Client: A glutamate sits on a loop of Rickettsia africae FabZ, the 3-hydroxyacyl-[acyl-carrier-protein] dehydratase, with my antibody Fv's CDR-H3 gathered around it.

The target is: MIIDITEIMDWIPHRYPFLLVDRVLKIDPNKSITGIKNVTVNEPQFTGHFPARPVMPGVLMVEAMAQLAAVLVAKSLGSTKNKEVFLMTIENAKFRRIVQPGDTMYIHAVIDQQRANVWKFSSTVTVEGEIAAESKFTAMIKDKT

The starting Fv is: VH: QVQLQESGPGLVKPSETLSLTCTVSGFSVSDYLLHWVRQAPGKGLEWLGVILTEDTKPYNTPFTSRLTISVDTSKNQFSLKLSSVTAADTAVYYCARLSTRSGPHWGQGTLVTVSS VL: EIVLTQSPDFQSVTPKEKVTITCRASQSVLNNLHWYQQKPDQSPKLLIKHASTLVSGIPSRFSGSGSGTDFTLTINSLEAEDAATYYCQQFLAFIGTFGQGTKLEIK

Predicted complex (target, then binder):
Amino acid sequence: MIIDITEIMDWIPHRYPFLLVDRVLKIDPNKSITGIKNVTVNEPQFTGHFPARPVMPGVLMVEAMAQLAAVLVAKSLGSTKNKEVFLMTIENAKFRRIVQPGDTMYIHAVIDQQRANVWKFSSTVTVEGEIAAESKFTAMIKDKT
Amino acid sequence: QVQLQESGPGLVKPSETLSLTCTVSGFSVSDYLLHWVRQAPGKGLEWLGVILTEDTKPYNTPFTSRLTISVDTSKNQFSLKLSSVTAADTAVYYCARLSTRSGPHWGQGTLVTVSS
Amino acid sequence: EIVLTQSPDFQSVTPKEKVTITCRASQSVLNNLHWYQQKPDQSPKLLIKHASTLVSGIPSRFSGSGSGTDFTLTINSLEAEDAATYYCQQFLAFIGTFGQGTKLEIK
């Protein structure tokens, strides 16, 4: 079932200009999540990245992966509180293709490991069926106070 | 030149494992999403699964217990294993790169018959 | 699981006529809906991507429309070589499905 942005905002605290997930397309609790981020020219990063040619920053693709992962954790735990996400490591990041305004990022994230409030993920971004980015990362995820 | 070629035994006995390999050229298996699709004689196309990463391989629901898709990046190949086959698994099997940006590329297909 | 249901399963049509094929998704696939043509003993050929975008090299008599759950492939002036089976396909959330197919024959 598709989860819209208003429900996503109930699960994670991120807001404009740093909310980078538009929809959840599928969720398998305690296992995986798939979502999308539409990339549009109006996003603030494109004023500086780059003035002559808008290109989605690779680090913001990893941030989108992490925000989607936070939704997965929140839904898996059934918490009624927003989940804060603190990235601890980013590992094996690869950026294989340019992403730009007009593209839709399809983001898939999988829980690799969990111990206490520390979670390890593997994530992939595709555009039109082609791999654009992949990364592994570790995050501390806890209730917003 | 982008090419995909399926290979494997054309005859498999019931209850055994169907095993196919797709050898690709003109691109790296690590750079594209790669799919398996099959078509039973006289029937429609049936999507089986895809490789996102070595650790993430979404499968069509009916096949989740029987299907294994794997990749060997050093040989530029990806493979399919389908366990516990029956006559219902008789089909032409395709490997495919189903990118809509660069356009799809299909292998020529290989018929696998499940028969005693 | 997203099920794609095509209508009709089979149609016999006269050349030069307009043909409409529908595809209904059991839940929204947004615009992630693609149309393939398959002739006997051939691999499928992509005609329309993302519901309505005509693929380069495909004749302009083919068009697609729709979004969400309801999609249409239209052939405006059918030609003899258009006799084939047509499939809709989706790949939302990395789980793909095909419709059951629509076979067109020429009278």

Consultant: That is E130. Numbering runs sequentially along each chain; binder residues carry VH or VL, and the rest are the target's. Every structure and outcome here comes from computation, not laboratory measurement.

Client: What comes of VH D55->S with VL L30->G?

Consultant: The pair ranks about level with the start and is dropped. VH S55 gives up a salt bridge to K136, and VL G30 loses glancing contacts around L25. Hydrogen bonds gained elsewhere may compensate.

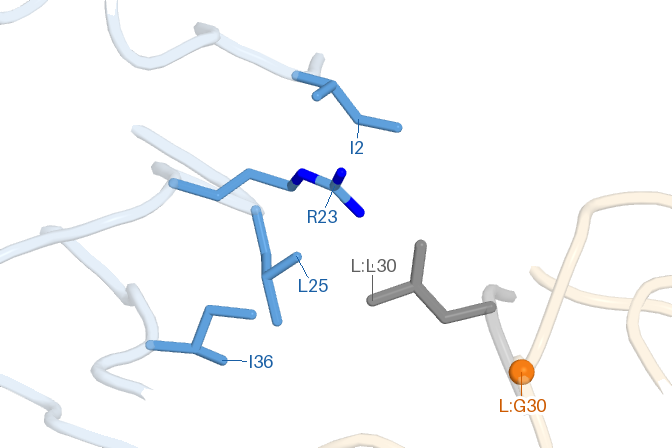
VL L30->G, with the old side chain gray, the new residue orange, and target I2, R23, L25 and I36 blue. Dashes in these pictures mark polar contacts in a single prediction; some don't hold up in repeat predictions, and the text doesn't count them.

Client: And VH D55->S, VH T56->N, VH R101->V and VL A93->P?

Consultant: They rank far worse, with no reliable placement on the target. Valine cannot replace the salt bridges from VH R101 to D103 and E128, a plausible cause, though this step doesn't isolate it.

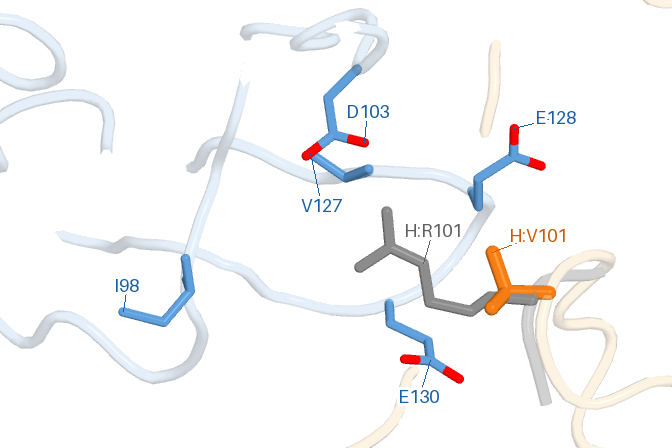
VH R101->V near D103, E128 and E130.

Client: How about VH D31->E with VL I95->Y?

Consultant: Predicted binding is essentially unchanged, so the start stays. The longer VH E31 keeps a backbone hydrogen bond to R97 but loses the R96 salt bridge. VL Y95, like the isoleucine, only grazes the target.

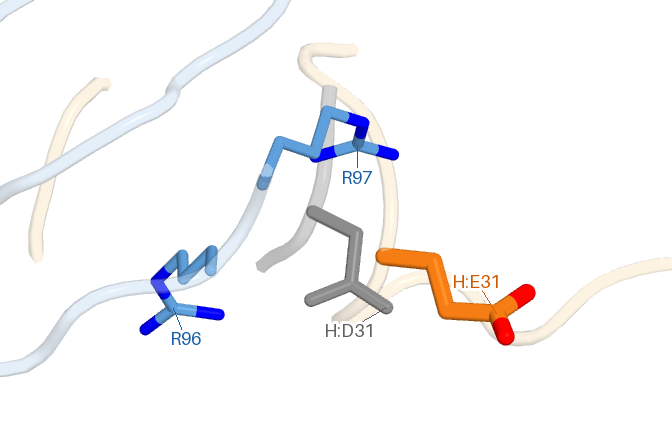
VH D31->E beside R96 and R97.

Client: What does VH S99->Y do alone?

Consultant: It is predicted to diminish binding sharply. The serine nestles against E130 and hydrogen-bonds to it; with tyrosine, no dependable complex emerges. The ring probably lacks room.

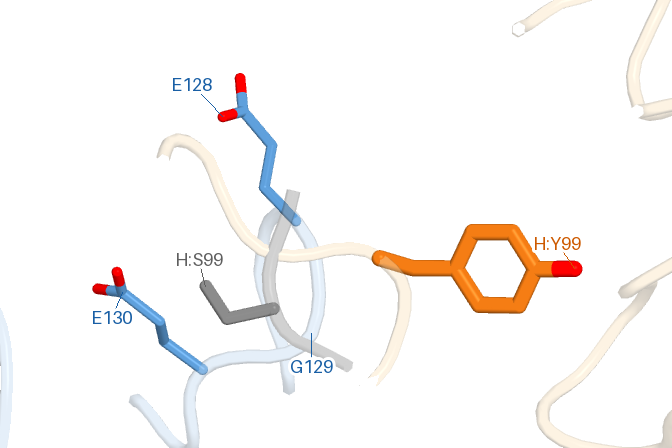
VH S99->Y with E128, G129 and E130.

Client: And VH S99->V with VL N32->T?

Consultant: They tie with the start and aren't kept. VH V99 loses the E130 hydrogen bond, while VL 32 skims Y106 either way. Modest size may matter more at VH 99 than that bond.

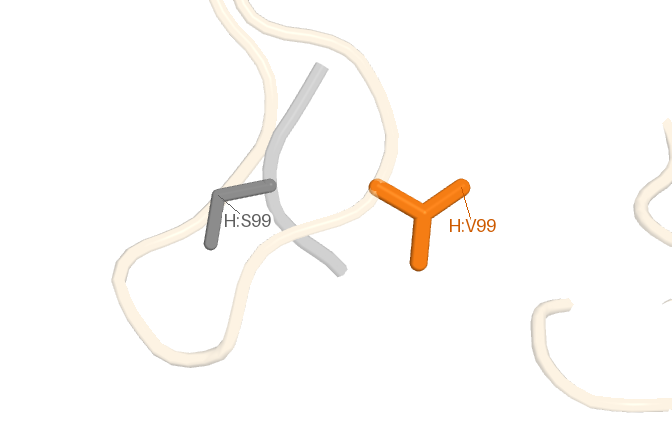
VH S99->V, with the old binder laid onto the new pose and no target residue close enough to draw.

Client: What about VL A93->P by itself?

Consultant: It probably ranks worse, so the start remains. Proline touches K26 and T34 as alanine does. Elsewhere, VH L33 loses T126 and G129, and VH D55 nears the like-charged D112, which may reflect an unfavorable shift.

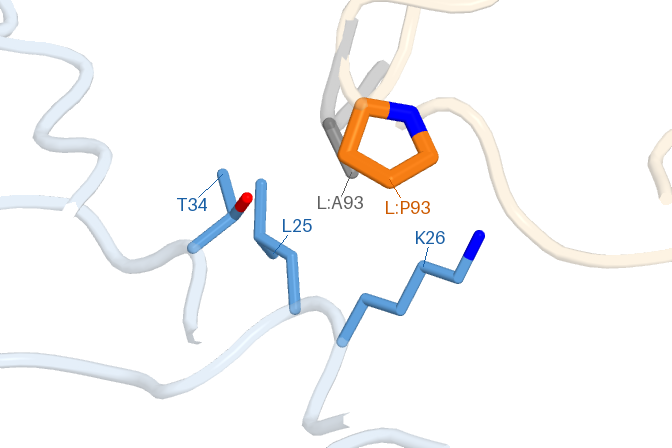
VL A93->P against L25, K26 and T34.

Client: How do VH L33->M, VH P58->F, VL L92->Y and VL A93->P fare?

Consultant: They outperform the start in silico and become the running best. VH M33 gains a backbone hydrogen bond with G129, and VH F58 reaches H108, where proline has no lasting contact. VL Y92 trades L25 for Y106, while VL P93 rests on L25, T34 and Y106. This step alone cannot apportion credit.

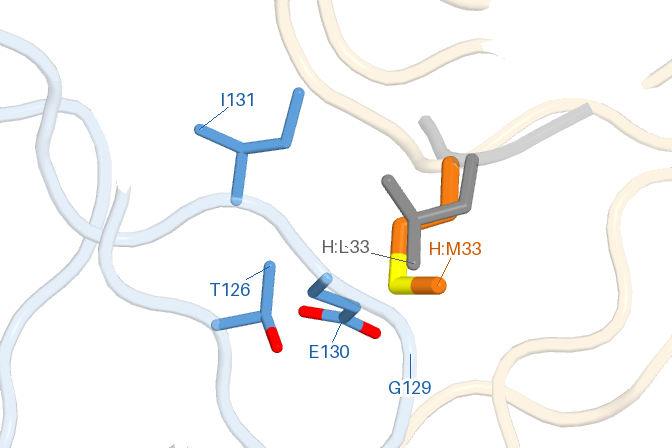
VH L33->M with T126, G129, E130 and I131.

Client: What happens with VH F58->P?

Consultant: The reversal ranks worse, so phenylalanine stays. Its contact with H108 disappears, suggesting that an aromatic ring against this histidine contributes to the previous gain.

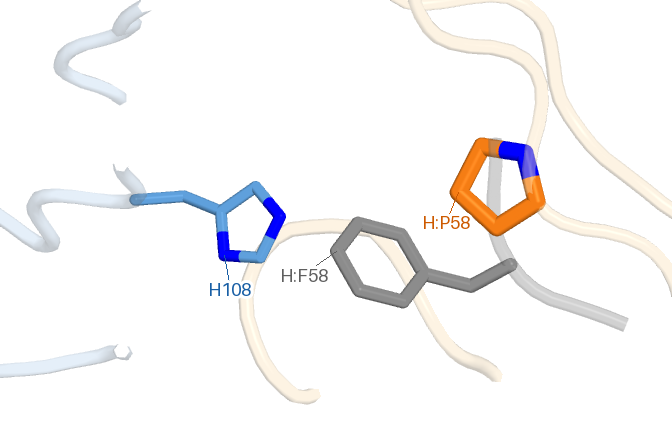
VH F58->P beside H108.

Client: And VH M33->L, VH D55->S, VH F58->H and VL P93->I?

Consultant: The set underperforms badly in silico. It alters contacts with G129, K136, H108 and Y106 at once, and without a trustworthy structure the cause stays open.

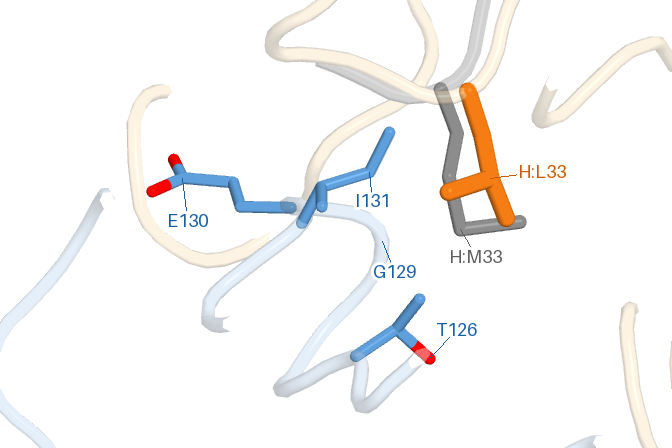
VH M33->L near T126, G129 and I131.

Client: What of VH D31->E with VH T100->H?

Consultant: The ranking hardly moves, and neither is adopted. VH E31 again loses the R96 salt bridge, and VH H100 loses the backbone hydrogen bond with E128. The contacts don't explain why this costs so little.

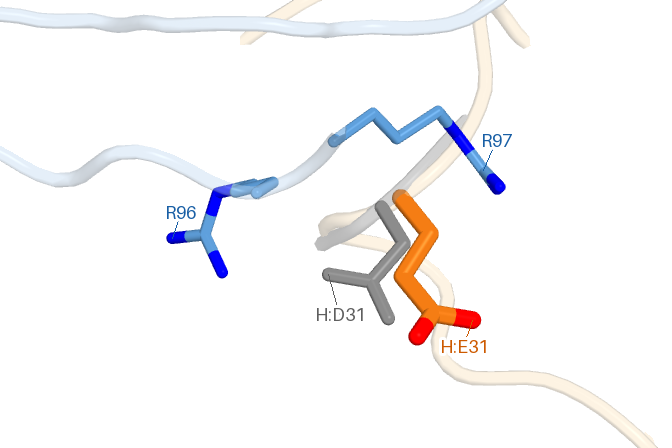
VH D31->E with R96 and R97.

Client: How about VH M33->A and VL F94->I?

Consultant: They match the running best in silico without replacing it. VH A33 sheds packing but keeps the G129 backbone bond, which needs no long side chain. VL I94 retains H108 but loses T34, Y106 and T126. New packing by VH L52 and VH T53 may offset this.

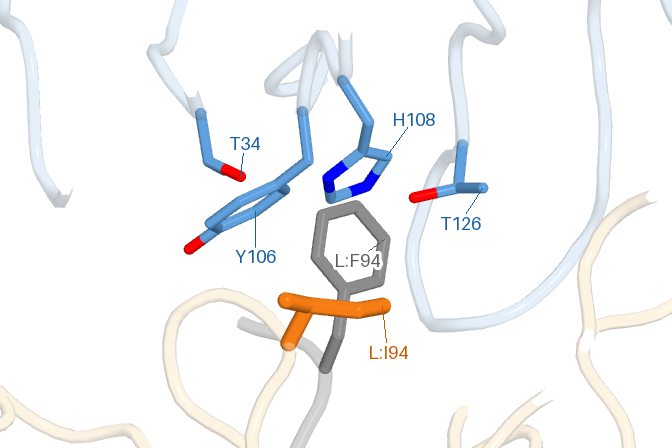
VL F94->I among T34, Y106, H108 and T126.

Client: And VH Y32->K, VH M33->S, VH D55->Q and VH S99->R?

Consultant: Together they are predicted to diminish binding greatly, leaving no credible docked arrangement. In the running best, VH Y32 and VH S99 both lie against E130. Positive charges might seem suitable there, but arginine may crowd VH 99, as suspected for tyrosine. The other mutations could also contribute.

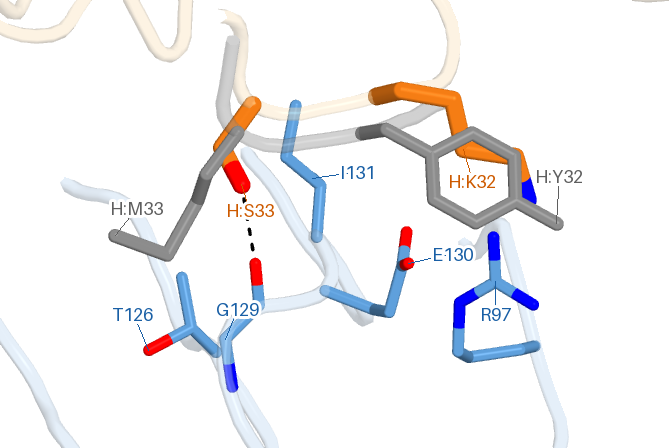
VH Y32->K and VH M33->S near R97, G129 and E130.

Client: What about VH M33->L with VL Y92->L?

Consultant: They rank about the same, so the running best stands. VH L33 preserves the G129 backbone bond, and VL L92 returns from Y106 to L25. Neither methionine nor tyrosine appears essential.

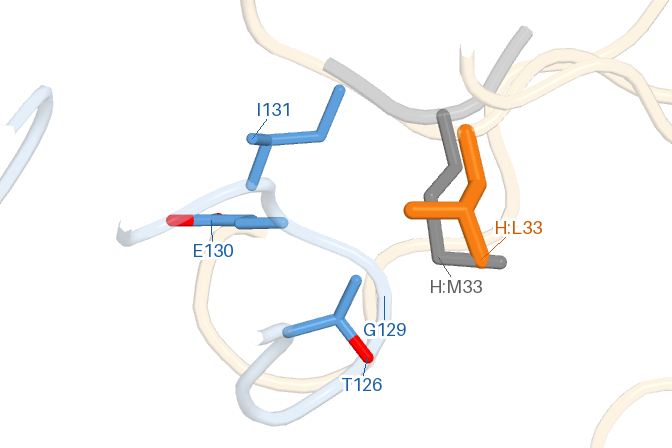
VH M33->L beside T126, G129 and E130.

Client: And VH D31->S, VH Y32->H, VH M33->L and VL F94->L?

Consultant: This step ranks worse. VH S31 lacks the R96 salt bridge, VH H32 stops leaning on R97, and VL L94 holds only H108, though VH L33 keeps its contacts. VH F58 also leaves H108. Several small losses may add up.

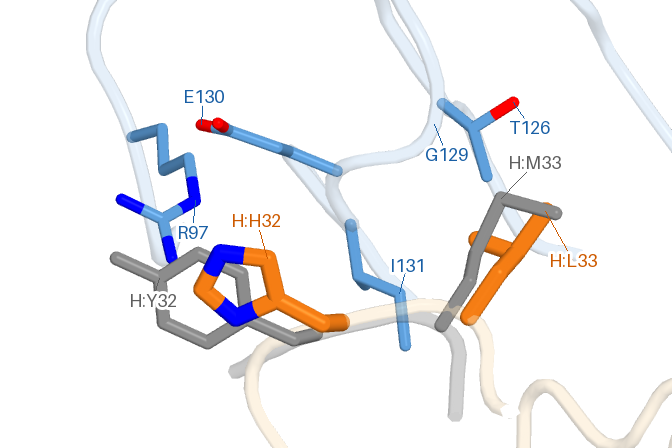
VH M33->L and VH Y32->H with R97, T126 and E130.

Client: What does VH V29->I with VH D55->S give?

Consultant: It is predicted to boost binding, and both carry forward. VH 29 makes no sustained target contact either way, while VH S55 exchanges the K136 salt bridge for a brush with S122. Isoleucine might adjust its loop, or serine avoid repulsion from D112, but the contacts don't settle it, and earlier combinations containing this serine bring no gain.

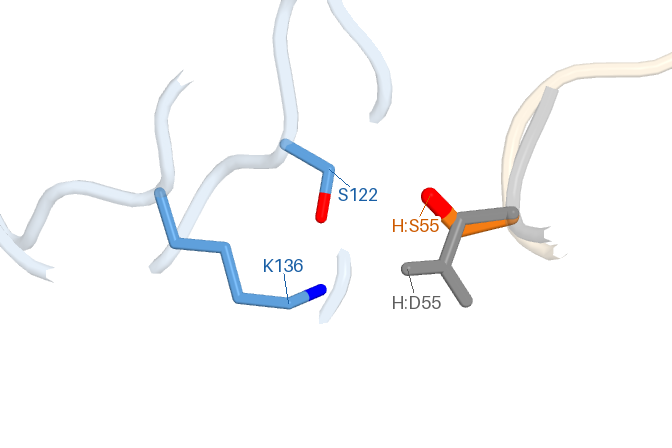
VH D55->S near S122 and K136.

Client: How does VH T56->N do alone?

Consultant: It ranks better and joins the running best. Threonine only skims H108 and T124. Asparagine settles against H108 and hydrogen-bonds to both the backbone and side chain of T124, so its longer reach seems to close a gap.

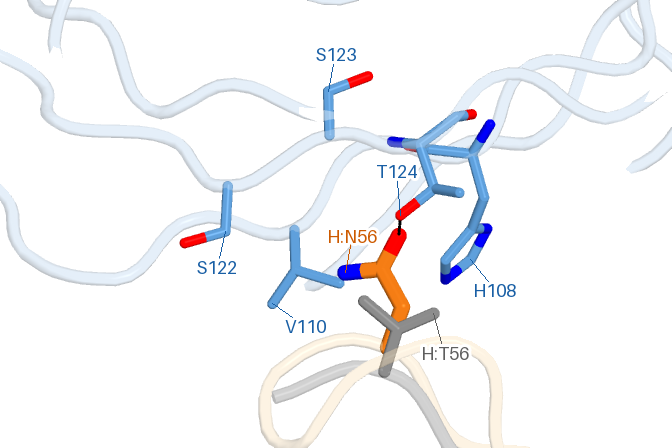
VH T56->N with H108, S123 and T124.

Client: And VH M33->L, VH S55->D, VL F91->N and VL P93->A?

Consultant: They underperform by a wide margin in silico. VH L33 holds its contacts, and VH D55 regains the K136 salt bridge but sits near acidic D112. VL N91 loses G129, and VL A93 loses T34 and Y106. Repulsion and thinner packing may both count.

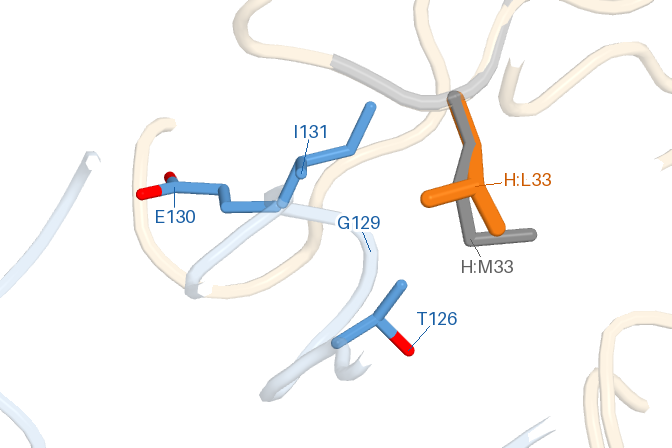
VH M33->L against T126, G129 and I131.

Client: What about VH M33->L with VH N56->I?

Consultant: Predicted binding holds steady, and the running best is retained. VH L33 keeps the G129 bond. VH I56 loses the T124 hydrogen bonds but lies against H108, S123 and T124, so close packing may substitute for them.

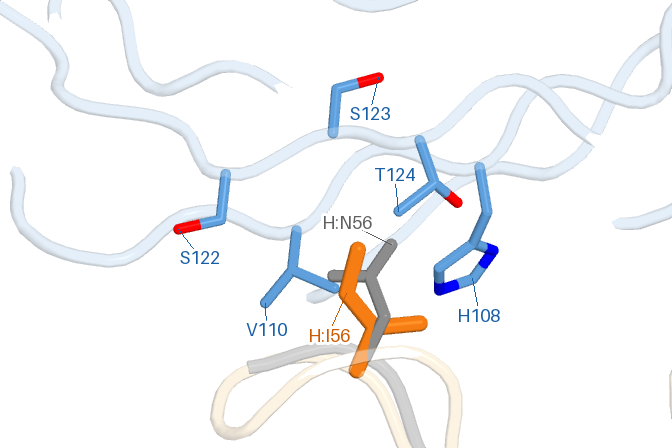
VH N56->I beside H108, S123 and T124.

Client: Which design is best overall?

Consultant: The one carrying VH V29->I, VH L33->M, VH D55->S, VH T56->N, VH P58->F, VL L92->Y and VL A93->P. It ranks far better than the start, with moderate confidence in its modelled interface.

Its sequence is: VH: QVQLQESGPGLVKPSETLSLTCTVSGFSISDYMLHWVRQAPGKGLEWLGVILTESNKFYNTPFTSRLTISVDTSKNQFSLKLSSVTAADTAVYYCARLSTRSGPHWGQGTLVTVSS VL: EIVLTQSPDFQSVTPKEKVTITCRASQSVLNNLHWYQQKPDQSPKLLIKHASTLVSGIPSRFSGSGSGTDFTLTINSLEAEDAATYYCQQFYPFIGTFGQGTKLEIK

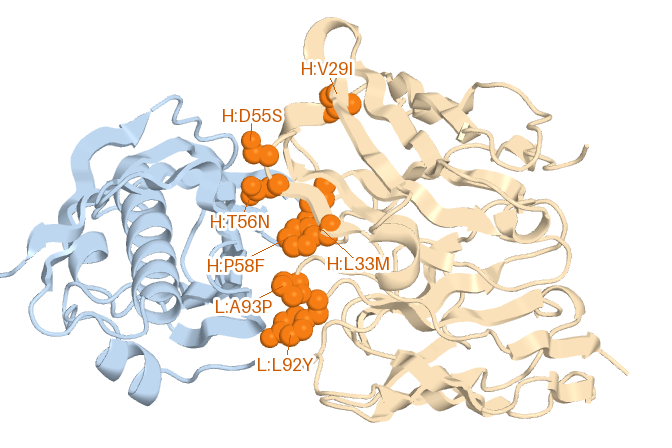
The final complex, target pale blue and binder pale orange, with side chains that differ from the start as orange spheres.

Client: So what does this target want from a binder?

Consultant: The predictions favor close contact around H108 and T124, where single mutations give the clearest evidence: phenylalanine at VH 58, and asparagine at VH 56, with isoleucine a comparable option. They also favor VH I29 and VH S55 as a pair.

At the acidic E128 to E130 loop, they favor a small residue at VH 99 and, less certainly, a positive VH R101 reaching D103 and E128. VH 33 bonds to G129 through its backbone and accepts methionine, leucine or alanine. VH D31 meets R96 and R97, with glutamate tolerated, while VL 91 to 94 supply largely nonpolar packing on G129 and around Y106.

The main thing to avoid is bulk at VH 99. Combinations that remove VH R101 or strip packing from several positions at once also rank poorly.